Student: The target is the addiction module toxin RelE from Bacteroidota: MCTFALKLHDSLPDKKKKIRKLYINGECYFDEFEKHVLKVHRKEYERIFSYISHYADGMLLPKTKMRVIDAKKIKFQLWEFKCKELRVYTFDDTNLNYRIIVNAGYKKSQPADIERLKRTVKKYINIKYE

The starting design is a 71-residue minibinder: MEEEFALSKNEVNVLLDLDDEEEREAFDELIELARQGKIRMKVKKTKFPNQYEVRLVKNEPVDKVVNRLMS

How does it sit on the target?

Tutor: Its first strand pairs with the backbone of target Leu60 through Asn13 and Leu15. Binder Leu69 and Met70 lie against the same target loop, while acidic side chains meet target Arg47, Lys63 and Lys65. Binder Phe48 and Glu53 reach the neighboring target helix. These structures and all changes in binding are computed, not measured.

Student: Is the M70Q mutant predicted to be the better binder here?

Tutor: No, it is predicted to be far worse. Binder Met70 rests against target Leu60 and Leu61, and a polar amide probably suits those leucines poorly. The mutant cannot be placed reliably, so its contacts are unknown.

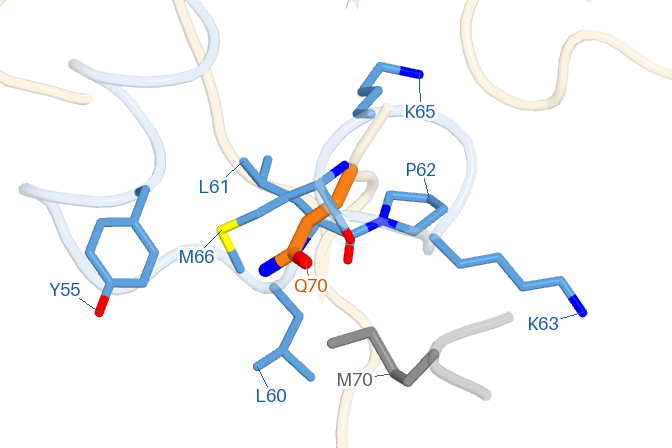
M70Q overlaid on the earlier pose, with the old side chain gray, the new one orange, and target residues, including Leu60 and Leu61, blue. The close-ups each come from a single predicted structure, whose polar contacts are dashed; only those that persist from model to model count as bonds in the text.

Student: Is this binder improved by E53R?

Tutor: It appears so; predicted binding improves. Like the glutamate, binder Arg53 hydrogen-bonds to target His54 and touches Met59. It also lies against His54 and forms a salt bridge with target Asp57, so length and positive charge plausibly help. Although binder Leu15 loses contact with target Met59, this becomes the running best.

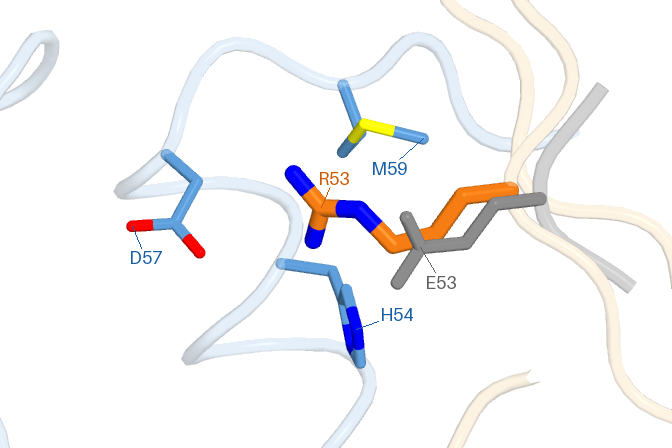
E53R beside target His54, Asp57 and Met59.

Student: Would N13M strengthen how the binder grips the target?

Tutor: No, the predicted grip is much weaker. Binder Asn13 touches target Met59 and pairs with the Leu60 backbone. Methionine could in principle do both, yet no dependable pose emerges, leaving the cause unclear.

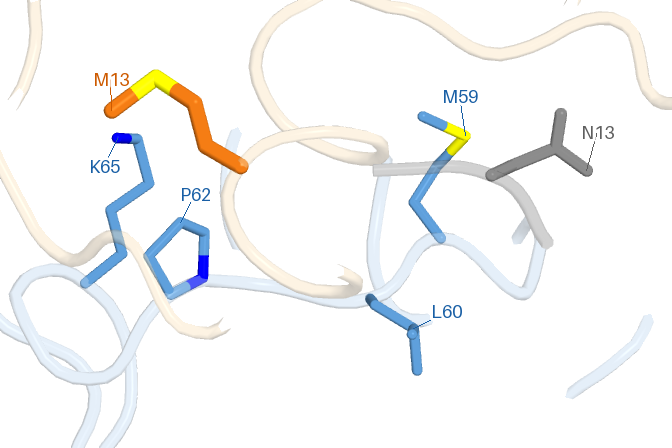
N13M overlaid on the earlier pose, near target Met59 and Leu60.

Student: Is S71T predicted to make a better binder?

Tutor: No, it is predicted to be comparable. Binder Ser71 only grazes target Lys63. Threonine makes a backbone hydrogen bond to that lysine without evident benefit, so serine stays.

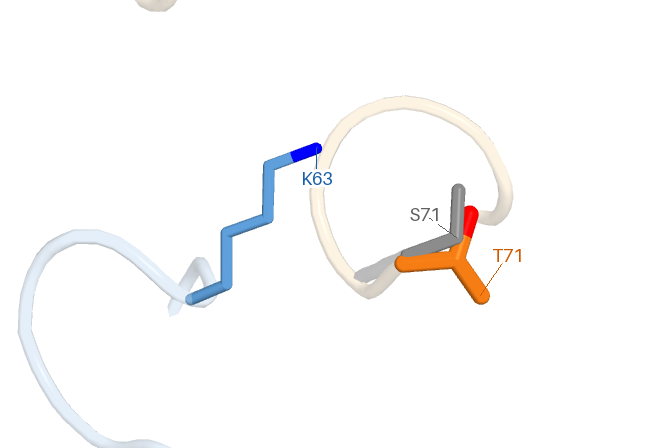
S71T beside target Lys63.

Student: Is the binder improved by L15H/Q51W?

Tutor: It appears not; predicted binding worsens sharply, with no trustworthy pose. Binder Leu15 nestles among target Tyr51, His54, Leu61 and Lys65, while binder Gln51 skims the target helix. Histidine may be too polar or tryptophan too bulky, but their effects cannot be separated.

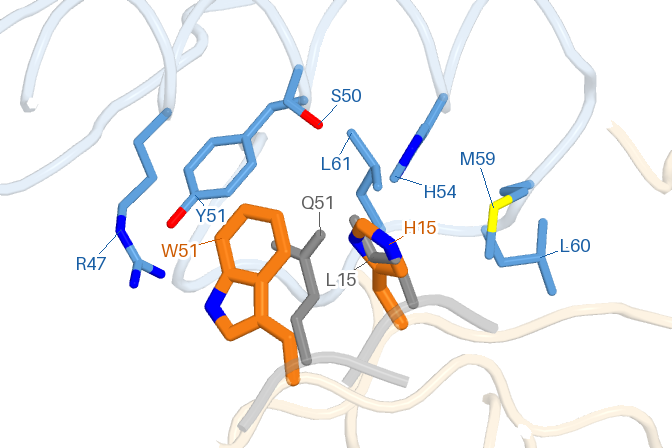
L15H/Q51W near target Ser50, Tyr51, His54 and Leu61.

Student: Would D19P strengthen the grip?

Tutor: No, it is expected to weaken it greatly. Binder Asp19 sits in a loop and hardly meets target Arg47, so contacts explain little. The mutant has no reliable placement; perhaps proline constrains the loop unfavorably, or the lost negative charge matters.

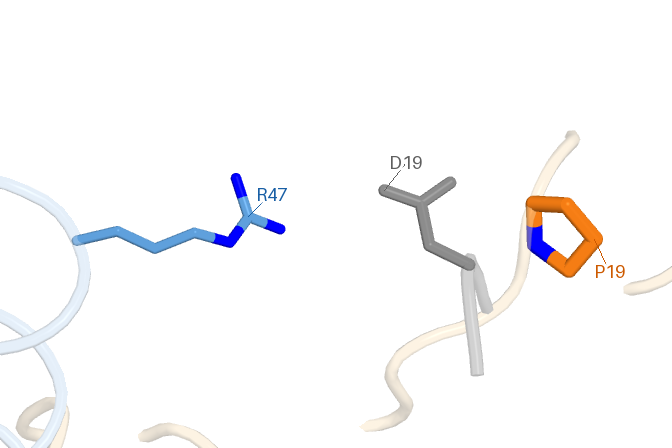
D19P overlaid on the earlier pose, near target Arg47.

Student: Is the R53N mutant predicted to bind better?

Tutor: No, far worse in the prediction. Binder Asn53 still touches target Met59 but loses His54 and the Asp57 salt bridge. A short, neutral side chain seems unable to do arginine's work.

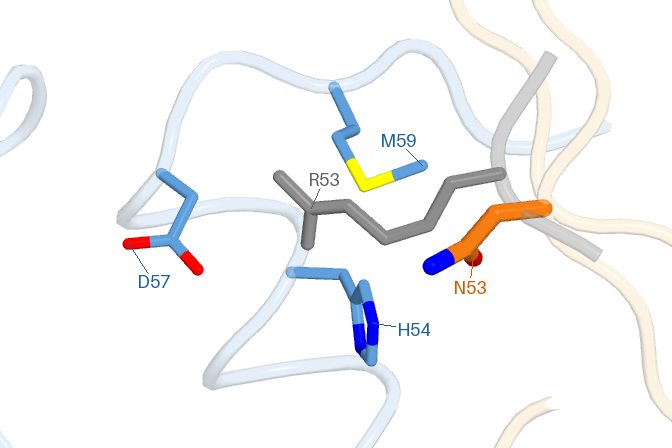
R53N beside target His54, Asp57 and Met59.

Student: Does L15Q/R53Y improve the binder?

Tutor: It appears not; computed binding falls steeply. Binder Gln15 keeps the backbone pairing and hydrogen-bonds to target His54, but loses leucine's contact with target Tyr51. Binder Tyr53 retains target His54 and Met59 without the Asp57 salt bridge. Either loss could contribute.

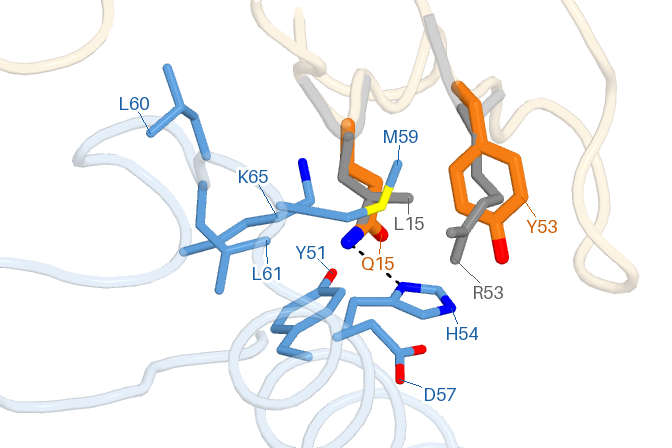
L15Q/R53Y near target Tyr51, His54, Asp57 and Met59.

Student: Would Q51Y/R53V tighten the binder's hold?

Tutor: No, the modelled hold is far weaker. The new tyrosine settles against target Tyr51, which glutamine only brushes, but binder Val53 keeps just target Met59. The binder's first strand also loses contacts with target Pro62, Lys65 and Tyr51. The added aromatic packing apparently cannot compensate.

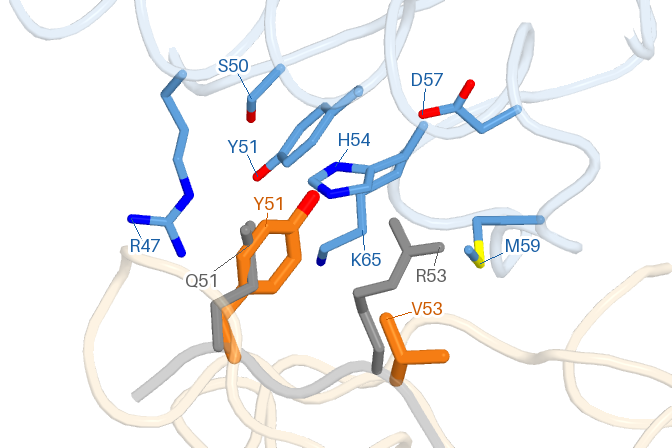
Q51Y/R53V near target Tyr51, His54, Asp57 and Met59.

Student: Is E23D/Q51L predicted to be the better binder?

Tutor: No, predicted binding is comparable, so neither mutation is kept. Binder Asp23 retains glutamate's bonds to target Thr64 and Lys65 but loses Pro62, while binder Leu51 gains packing against target Tyr51. Target Lys65 leaves binder Leu15 and Asp17 and pairs with Asp20. The gains and losses may cancel.

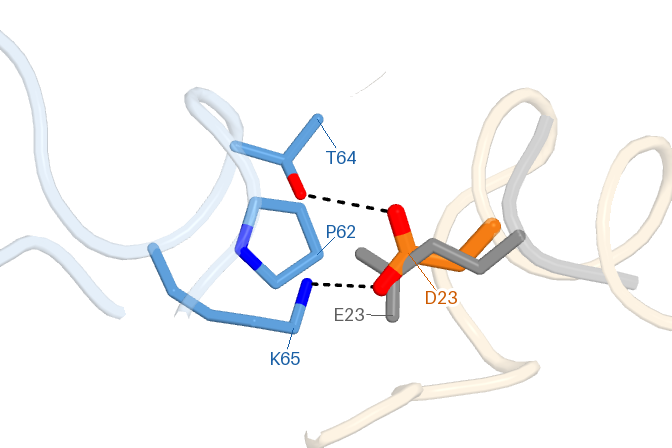
E23D beside target Pro62, Thr64 and Lys65.

Student: Is the running best improved by R53K/L69E?

Tutor: It appears not; predicted binding is much poorer, and the pose is uncertain. Lysine keeps the charge of binder Arg53 but lacks its broad hydrogen-bonding group. Glutamate puts a charge where binder Leu69 lies against target Pro62. Either could be responsible.

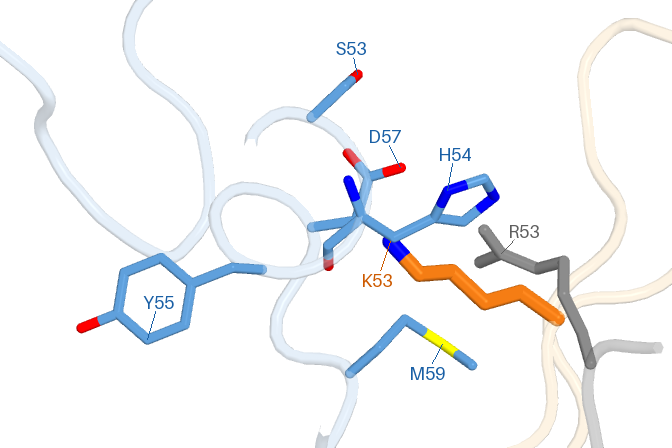
R53K overlaid on the earlier pose, near target His54, Asp57 and Met59.

Student: Would E22D/E23D strengthen the grip?

Tutor: Yes, it strengthens predicted binding, and both mutations join E53R in the running best. Binder Asp22 loses the salt bridge to target Lys63, while Asp23 keeps target Lys65 but lets go of Pro62 and Thr64. Elsewhere, binder Asp20 gains a hydrogen bond to target Thr64 and a salt bridge to Lys65, which leaves binder Leu15 and Asp17. Binder Ser71 adds a backbone hydrogen bond to target Lys63. The shorter acids may let this basic loop settle more favorably, though neither earns the credit alone.

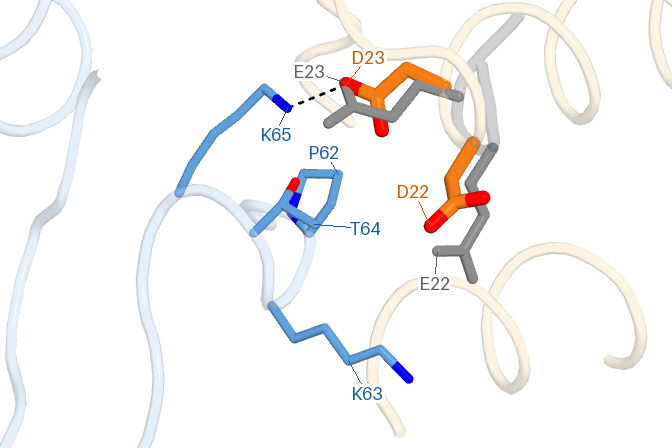
E22D/E23D beside target Pro62, Lys63, Thr64 and Lys65.

Student: Is the N13I mutant predicted to be better?

Tutor: No, it is predicted to be worse. Binder Ile13 keeps asparagine's contacts with target Met59 and Leu60, but the salt bridges from binder Asp20 to target Lys65 and binder Arg53 to target Asp57 disappear. The cost may therefore be indirect.

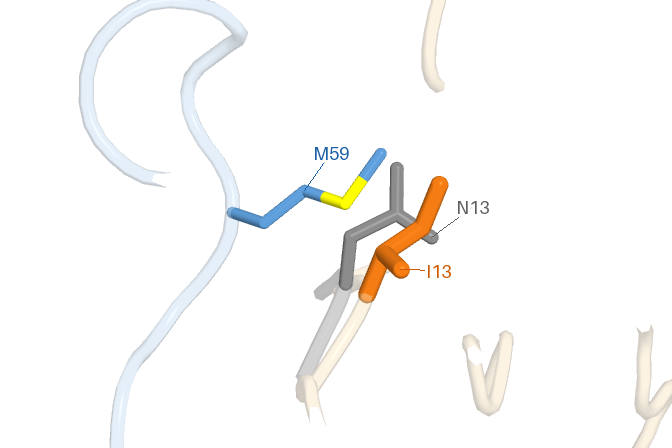
N13I beside target Met59.

Student: Is this binder improved by D17S?

Tutor: It appears not; expected binding drops greatly, and no convincing pose remains. Binder Asp17 forms a salt bridge with target Arg47 and a hydrogen bond with target Tyr51. Serine, shorter and uncharged, probably cannot sustain that arrangement.

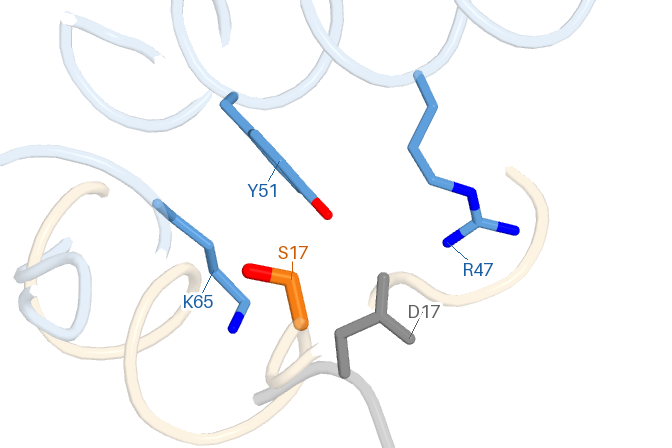
D17S overlaid on the earlier pose, near target Arg47, Tyr51 and Lys65.

Student: Would R53Y alone strengthen the grip?

Tutor: No, it greatly weakens the predicted grip. Binder Tyr53 lies against target His54 and Met59 but lacks arginine's hydrogen bond and salt bridge, and binder Phe48 loses target Arg47. Packing alone seems insufficient here.

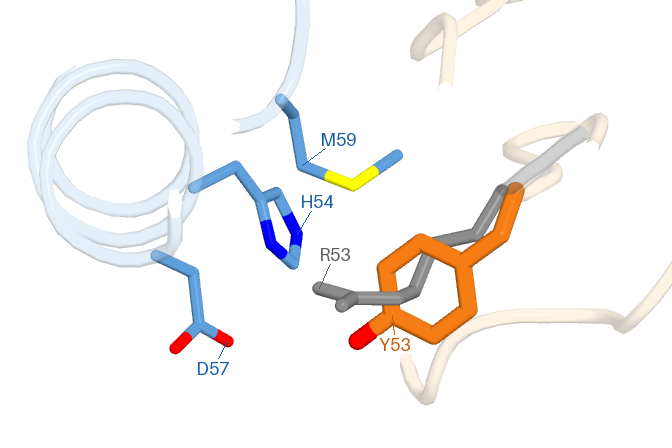
R53Y beside target His54, Asp57 and Met59.

Student: Is M70W predicted to give a better binder?

Tutor: No, it is predicted to be far worse. Binder Trp70 keeps target Leu60 and Leu61 and also reaches Met66 and Trp79, while binder Ser71 loses its bond to target Lys63. These contacts hardly explain so large a drop. Together with M70Q, it suggests that the site prefers something both nonpolar and slender.

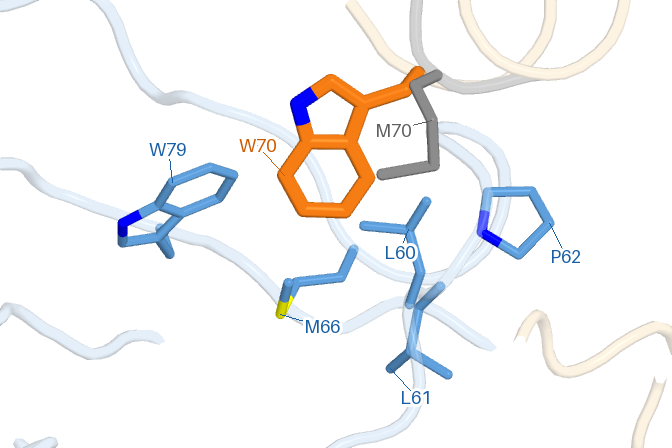
M70W among target Leu60, Leu61, Met66 and Trp79.

Student: Which design comes out best overall?

Tutor: The E22D/E23D/E53R mutant, which has a confidently modelled interface and is predicted to bind better than the start: MEEEFALSKNEVNVLLDLDDEDDREAFDELIELARQGKIRMKVKKTKFPNQYRVRLVKNEPVDKVVNRLMS

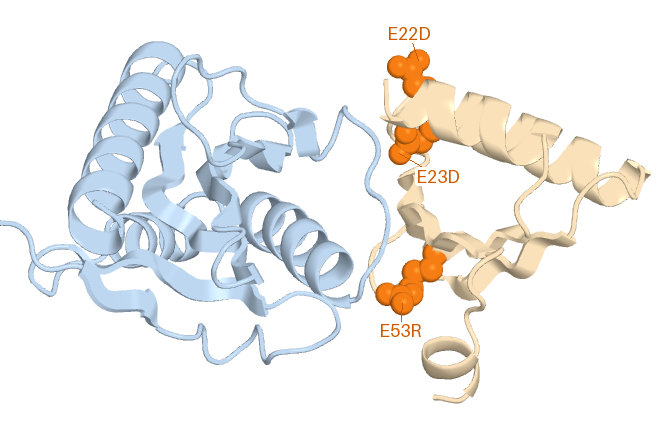
The whole final complex, with the target pale blue, the binder pale orange, and the E22D/E23D/E53R side chains as orange spheres.

Student: What does this target want from a binder?

Tutor: The predictions favor a strand paired with the backbone of target Leu60, surrounded by nonpolar side chains at binder Val12, Val14, Leu15, Leu69 and Met70, with Phe48 against the target helix. Around that core, they favor complementary charges of suitable reach: binder Arg53 for target Asp57 and His54, binder Asp17 for target Arg47 and Tyr51, and binder Asp20 and Asp23 for target Lys65. The shorter acids at binder positions 22 and 23 are favored as a pair.

On the binder, they argue against neutral replacements for Arg53, serine at 17, proline at 19, hydrophobic replacements for Asn13, and polar or bulky replacements for Met70. Polar residues at 15 and 69 also look risky, although that evidence comes only from double mutants.